# Shaping a nanobody against 7,8-dihydroneopterin aldolase

The starting design is a 125-residue nanobody set against a patch of helices and loops on 7,8-dihydroneopterin aldolase, a folate biosynthesis enzyme from Gammaproteobacteria.

Target sequence: MTQDIVFIEALKVDTVIGVYEWEKTIQQTLQFDVEMRTDTRQAAQIDDLSKTVDYAEVADDIVSLAKENQVELIETVAEMVAKKVLADYPVESIKIKLRKLGAVASTKSVGVIIERNKHSYE

Starting nanobody: QVQLVESGGGVVQPGRSLRLSCAASGSISNYLSIGWYRQAPGKQRELVASINTIYGTTNYADSVKGRFTISRDNSKNTMYLQMNSLKPEDTAVYYCYAGGGTAKLLGRPGVIVYWGQGTQVTVSS

Computed backbone of the complex, before any changes:
Amino acid sequence: MTQDIVFIEALKVDTVIGVYEWEKTIQQTLQFDVEMRTDTRQAAQIDDLSKTVDYAEVADDIVSLAKENQVELIETVAEMVAKKVLADYPVESIKIKLRKLGAVASTKSVGVIIERNKHSYE
Amino acid sequence: QVQLVESGGGVVQPGRSLRLSCAASGSISNYLSIGWYRQAPGKQRELVASINTIYGTTNYADSVKGRFTISRDNSKNTMYLQMNSLKPEDTAVYYCYAGGGTAKLLGRPGVIVYWGQGTQVTVSS
């Protein structure tokens, strides 16, 4: 098991999210912090992007999933992202912190943290 | 964005089978919910079968349970509806869909759903 992590910090996406009818008529900002456990040594030895996780492509996938799926729970969004990344990238495990900015007035944010691996969706 | 194209509809006698296919222009696993609706003349569009793409769980309308089976092939971006023991009540236009919400939330404001063009299934003697 590798200890190396490729990460994405503070990725913001505006989308429709929430259980209440008023939430379905506005866009809210979701913020993703993602850690992807993967072995970076082979890519570094030959300076080859194809041997590691392309974090720009992962970021594009996260934006697409969040915008194409107007779900009620941020937990659902986090699960979709975890499944997509584990399926499409050489990632052993993924940790996602997903925050719903401005959802509770007295807080900086509220959110979920999930950890998933290749076996989570078997 | 995805474009969906159904095929496999037709006219069949009661008790026979049909298999519908829905080919997608992109990855169907990018949408939380995929599946099939149908609309009979004079009736509202109703859910027939759906797949939750995270865990692969299926849901069926009570009227088709045990007779219809939904499936998918992610490598071909195609979903299928196997319809066995067809009845005259199954006569409808069948639409495949891919949507960003659960099957029960489809058609609600703020939920984007992509629909196929529909394929006619007619069950008659």

All structures and binding outcomes here are computed, not measured. Numbering is sequential along each chain rather than by antibody convention, and residues belong to the nanobody unless marked as the target's.

In CDR1, N30 and L32 form backbone hydrogen bonds to target N69, and Y31 rests on target E68. In CDR2, I54 lies against target E79, M80 and Y121. CDR3 meets target Q70 through G100 and I112, while R108 forms a salt bridge with target E21. Each step mutates the best design so far, the incumbent.

## Step 1: K104R and L105Y

In CDR3, K104 has no stable partner, while L105 leans on target E72. Predicted affinity after K104R and L105Y stands about level with that of the incumbent, which stays.

Neither new side chain holds a contact, though R108 gains a salt bridge with target E72. The leucine's contact seems dispensable.

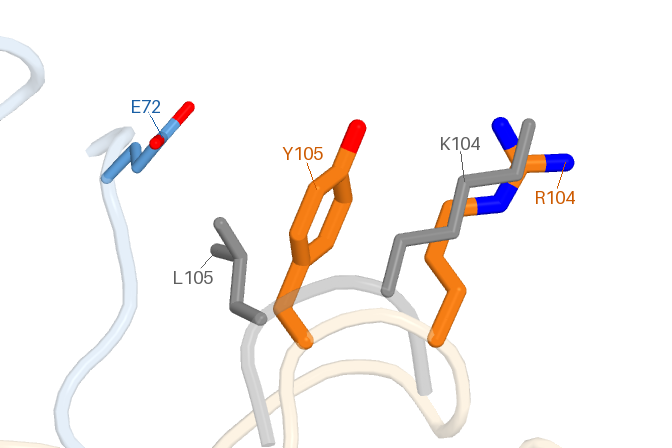
L105Y and K104R near target E72, with old side chains in gray, new ones in orange and the target in blue. Each close-up shows one of several predicted models, with close polar atoms joined by dashes; some don't hold up in repeat predictions, and the text doesn't count them.

## Step 2: Y31Q and G110I

Y31 rests on target E68, and G110 in CDR3 grazes target V16, K24 and Q70. The prediction is that Y31Q with G110I greatly weakens binding, so both are dropped.

No reliable placement emerges, leaving no new contacts to read. Losing the aromatic ring or crowding CDR3 could be responsible.

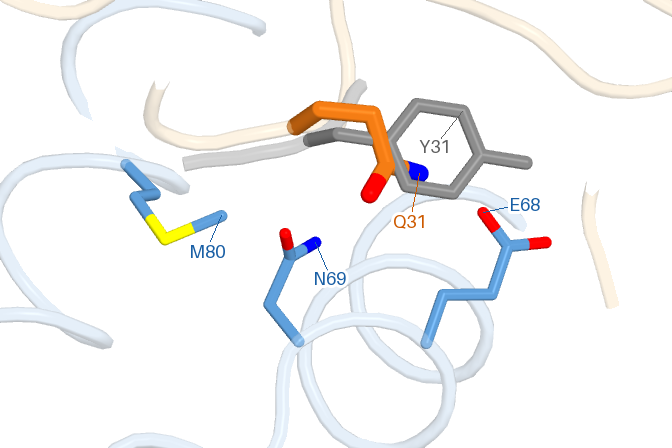
Y31Q beside target E68, N69 and M80.

## Step 3: G99Y and G110H

G99 in CDR3 brushes target N69, and G110 has only its light contacts. If we introduce G99Y and G110H, we can expect far looser binding.

The pose is uncertain. Glycine takes little room and allows unusual backbone angles, so a ring at either site may distort the loop.

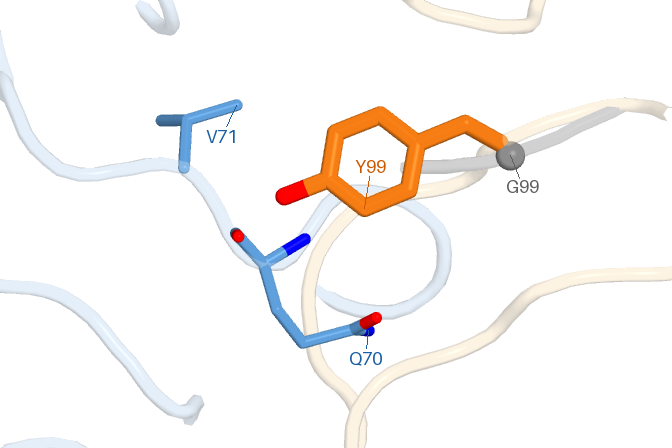
G99Y laid onto the earlier pose, with target Q70 and V71.

## Step 4: N30D and I54F

N30 touches target L65 and hydrogen-bonds to target N69 and K84. I54 nestles against target E79, M80 and Y121. Modelled affinity after N30D and I54F falls far below the incumbent's.

The variant has no dependable pose. Phenylalanine may be too large, or aspartate may disturb the hydrogen bonding around position 30.

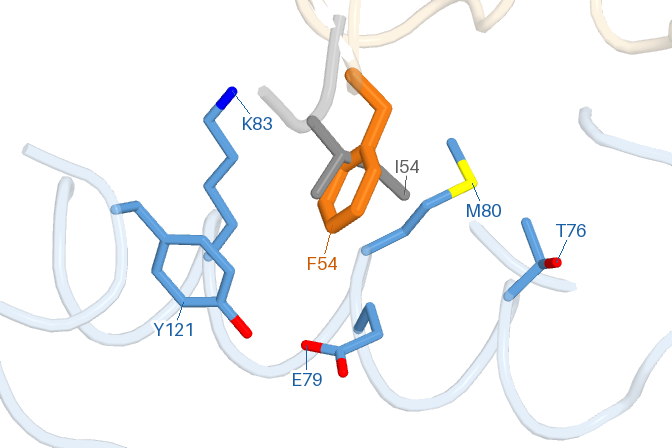
I54F among target T76, E79, M80, K83 and Y121.

## Step 5: G99F and R108S

G99 skims target N69, while R108 pairs with target E21. My guess from the modelling is that G99F with R108S weakens binding severely.

The interface cannot be placed with confidence. Another ring at 99 suggests a shortage of space, but removing the salt bridge could also explain it.

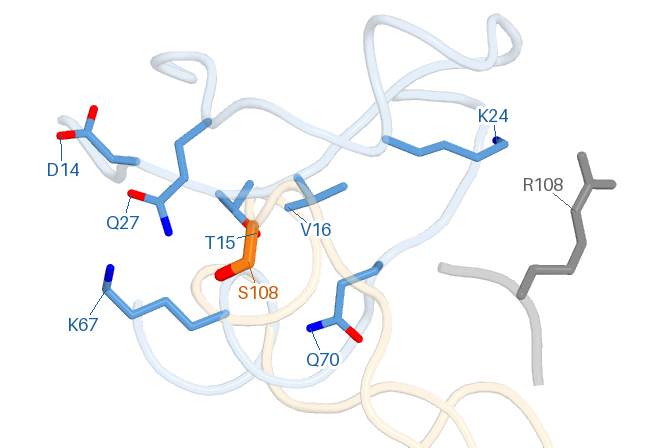
R108S laid onto the earlier pose, with target residues including V16, K24 and Q70.

## Step 6: G101Y and I112L

G101 in CDR3 lightly meets target Q70, which I112 holds through close contact and a backbone hydrogen bond. With G101Y and I112L, the expected result is much looser binding.

No trustworthy pose results. Bulk at 101 or shifted branching at 112 might upset the fit around target Q70.

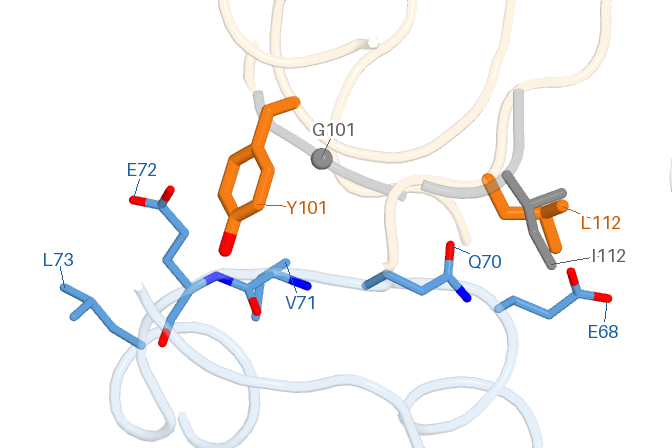
G101Y and I112L laid onto the earlier pose, near target E68, Q70, V71 and E72.

## Step 7: T53E and G110D

T53 in CDR2 makes a backbone hydrogen bond to target K83, and G110 sits at the edge of target K24. Predicted affinity after T53E and G110D stands above the incumbent's, and both mutations carry forward.

E53 keeps the backbone bond and adds a salt bridge with target K83. D110 and R108 settle against target K24, and S27 and S29 gain hydrogen bonds to target K84, while L105 leaves target E72. Placing acids beside lysines plausibly helps, though neither mutation can be credited alone.

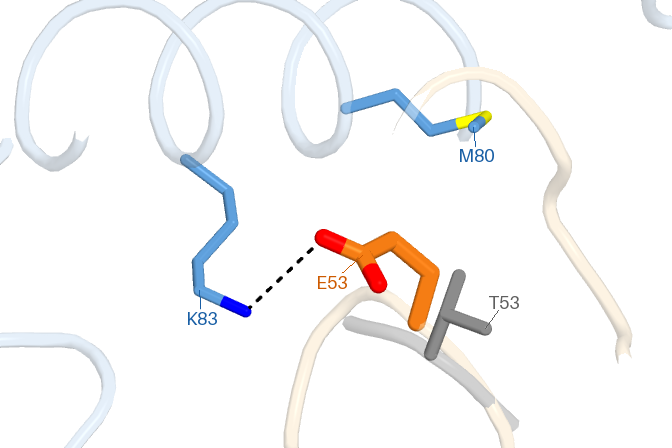
T53E beside target M80 and K83.

## Step 8: Y31R and Y55I

Y31 lies on target E68, and Y55 in CDR2 on target Y121. Y31R with Y55I is predicted to weaken binding sharply, so the step 7 design stays.

The pose is unresolved. Arginine might seem a natural partner for glutamate, but the flat surface of either tyrosine may matter more.

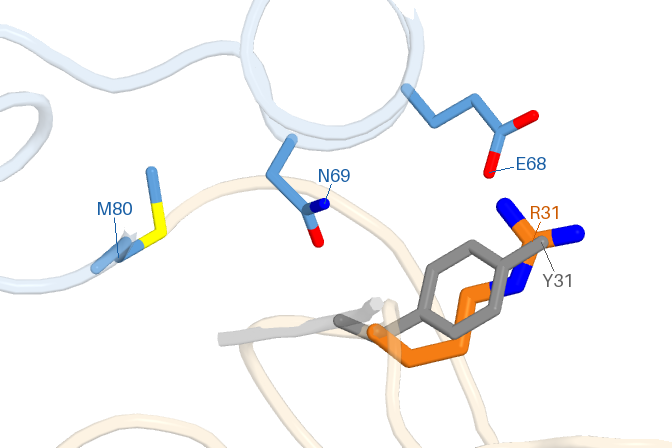
Y31R with target E68, N69 and M80.

## Step 9: Y31N and G101N

Y31 contacts target E68, and G101 now grazes target N69. If we introduce Y31N and G101N, the computed binding is far looser.

No credible placement is found. Each position has appeared in an earlier losing pair, so the missing ring and the missing glycine are both suspects.

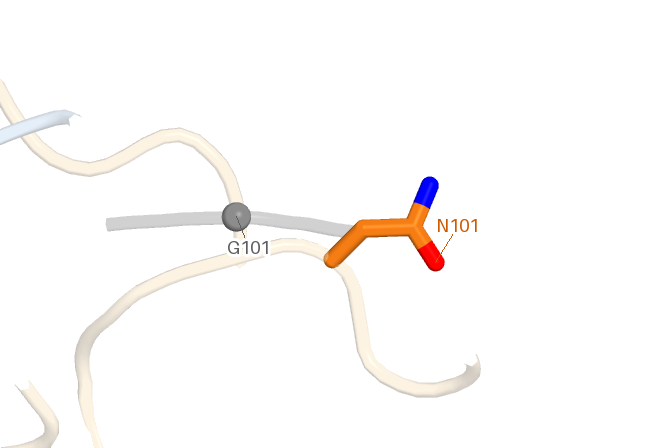
G101N laid onto the earlier pose, with no target residue near enough to draw.

## Step 10: V111T and I112R

In CDR3, V111 brushes target Q70, while I112 sits firmly against it. Expected affinity after V111T and I112R lies far below the incumbent's.

The new contacts cannot be trusted. Both mutations add polarity, and this stretch may need its branched hydrophobic side chains to keep its shape.

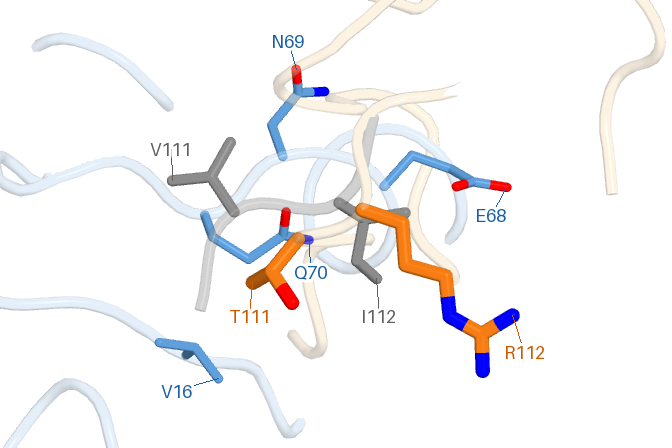
I112R and V111T laid onto the earlier pose, with target V16, E68, N69 and Q70.

## Step 11: L32Y and G100V

L32 fits against target T76 and M80, and G100 bonds backbone to backbone with target Q70. My reading of the prediction is that L32Y with G100V greatly weakens binding.

The nanobody has no convincing pose. Tyrosine may overfill the leucine's site, or valine may pull the CDR3 backbone out of line.

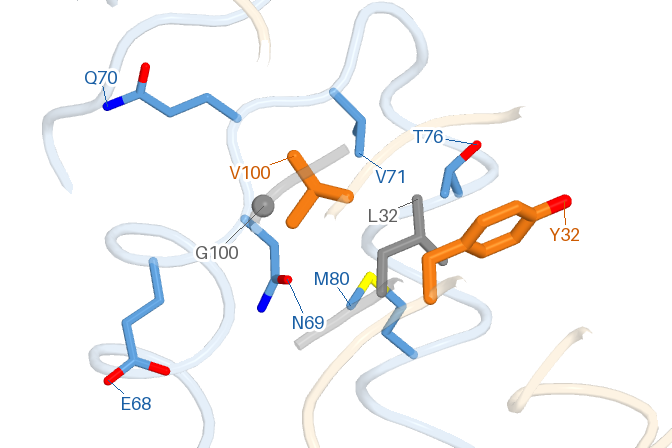
G100V and L32Y near target N69, Q70, T76 and M80.

## Step 12: N30G and G101L

N30 hydrogen-bonds to target N69 and K84, while G101 just reaches target N69. With N30G and G101L, we should expect much looser binding.

The placement is again unreliable. Removing the side chain that reaches target K84 could hurt, as could giving position 101 a side chain.

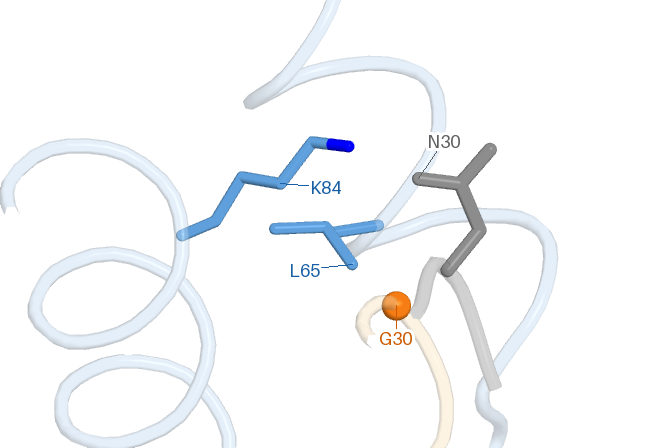
N30G beside target L65 and K84.

## Step 13: I54V and A103P

I54 contacts target E79, M80 and Y121, while A103 in CDR3 has no lasting partner. Computed affinity after I54V and A103P is roughly level with the incumbent's, and neither is kept.

V54 loses target Y121 but retains its other contacts, and P103 stays unengaged. L32, L105 and I112 gain contacts with target V71, E72 and E68 respectively, while S27 and S29 release target K84. These changes may offset one another.

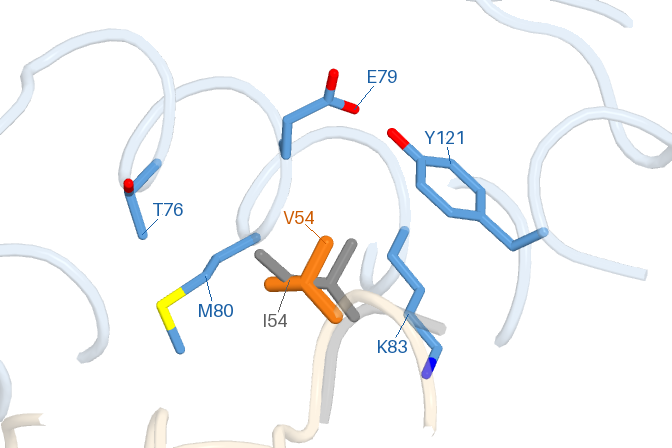
I54V among target T76, E79, M80, K83 and Y121.

## Step 14: S27D and R108L

S27 in CDR1 hydrogen-bonds to target K84. R108 bridges to target E21 and lies against target K24 despite their like charges. The forecast is that S27D with R108L weakens binding drastically.

With no secure pose, the cause is unclear. Any benefit from an acid near target K84 may be outweighed by losing the arginine.

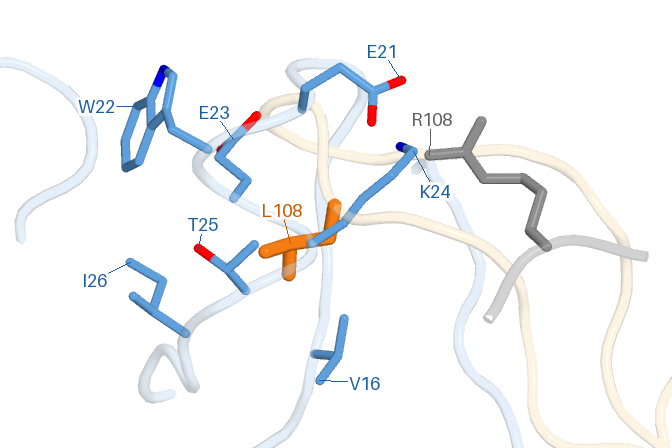
R108L laid onto the earlier pose, with target residues including E21, K24 and T25.

## Step 15: L32I and G100F

L32 rests on target T76 and M80, and G100 pairs with the backbone of target Q70. If we introduce L32I and G100F, predicted binding becomes far looser.

The pose is doubtful. Phenylalanine for glycine is the more drastic swap and the likelier cause, although isoleucine's different branching cannot be excluded.

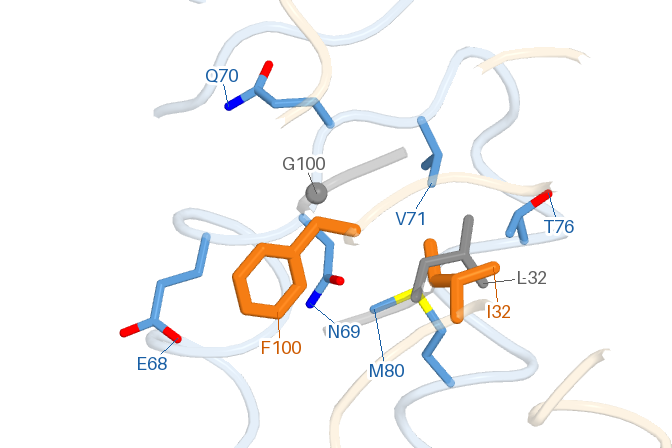
L32I and G100F near target N69, Q70, T76 and M80.

## Step 16: E53Y and L105Y

E53 holds target K83 through a salt bridge and a backbone hydrogen bond, while L105 has no consistent contact. Predicted affinity after E53Y and L105Y rises above the incumbent's, and this design takes over.

Y53 gives up the salt bridge but keeps the backbone bond, spreads across target M80, K83 and K84, and hydrogen-bonds to the backbone of target K84. Y105 only grazes target E72. Methionine and the hydrocarbon stems of lysines suit an aromatic ring, so Y53 is the likelier contributor, though it is not tested alone.

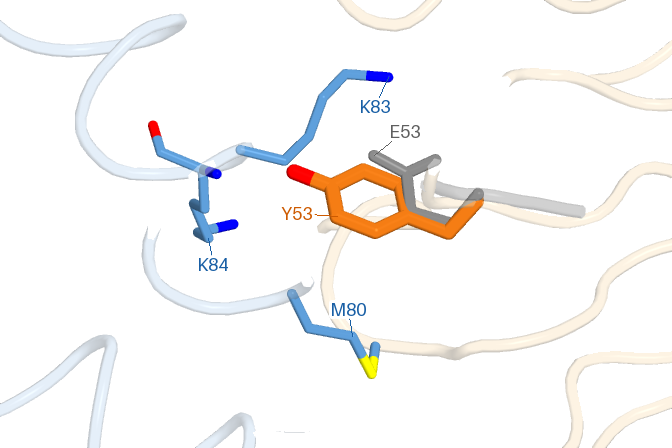
E53Y with target M80, K83 and K84.

## Step 17: L32N and R108Y

L32 contacts target T76 and M80. R108 lies against target K24 and now forms its salt bridge with target E72. My guess from the modelling is that L32N with R108Y greatly weakens binding, so the incumbent stays.

N32 trades target T76 for V71. Y108 hydrogen-bonds to target E21 and meets target K24 and T25, while Y105 reaches target V16, G18 and K24. However, Y53 loses its packing against target K84, D110 leaves target K24, and G100's bond to target Q70 breaks. CDR3 may be gaining peripheral contacts at the expense of central ones.

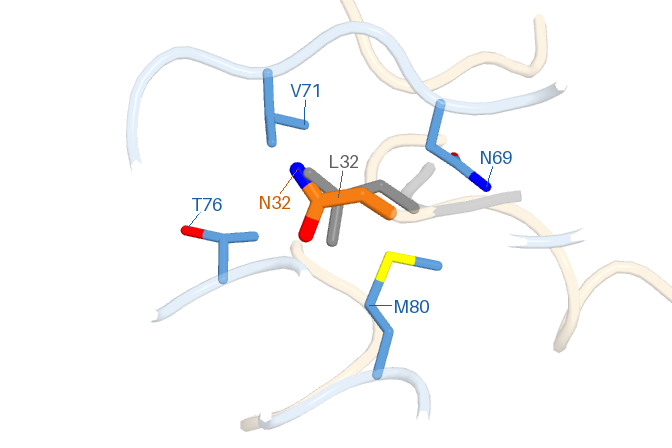
L32N among target N69, V71, T76 and M80.

## Step 18: R108Y and D110N

R108 and D110 both lean on target K24, with R108 also paired to target E72. With R108Y and D110N, we can expect far looser binding, and neither is adopted.

Y108 again engages target E21, K24 and T25, while N110 makes only glancing contacts. L32, K104 and Y105 pick up target V71, E72 and G18 respectively. Once more, G100's bond to target Q70 and Y53's packing against target K84 disappear. The repeated pattern points to R108Y, without clearing its companion mutations.

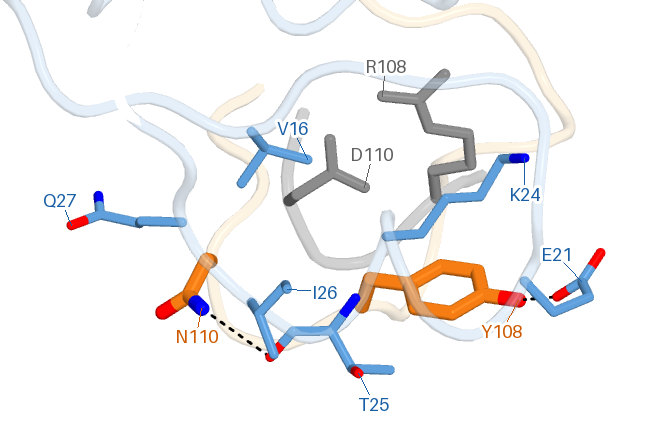
R108Y and D110N with the old binder laid onto the new pose, near target E21, K24 and T25.

## The final design

The step 16 design is the best overall, with far better predicted binding than the start. Its net mutations are T53Y, L105Y and G110D.

Final nanobody: QVQLVESGGGVVQPGRSLRLSCAASGSISNYLSIGWYRQAPGKQRELVASINYIYGTTNYADSVKGRFTISRDNSKNTMYLQMNSLKPEDTAVYYCYAGGGTAKYLGRPDVIVYWGQGTQVTVSS

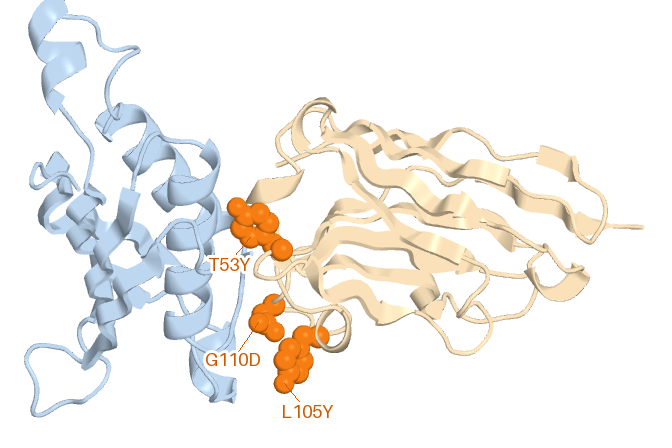
The final complex, with the target in pale blue, the nanobody in pale orange and side chains that differ from the start as orange spheres.

## What this target wants

The predictions favor backbone hydrogen bonds to target N69 and Q70, supplied by N30, L32, G100 and I112, alongside hydrophobic cover for target M80. That cover comes from leucine at 32, tyrosine at 53 and a branched aliphatic residue at 54, where valine appears tolerable. Tyrosines at 31 and 55 add contact with target E68 and Y121, and small polar residues at 29 and 30 reach target K84.

In CDR3, they favor arginine at 108 within reach of a target glutamate, aspartate at 110 beside target K24, and isoleucine at 112. Positions 103 to 105 look more forgiving.

They disfavor designs that put side chains on glycines 99 to 101 or replace N30, Y31, L32, R108 or I112. Because the mutations come in pairs, these warnings about single positions are inferences. Extra contacts at the rim do not appear to pay when the backbone pairing with target Q70 is lost.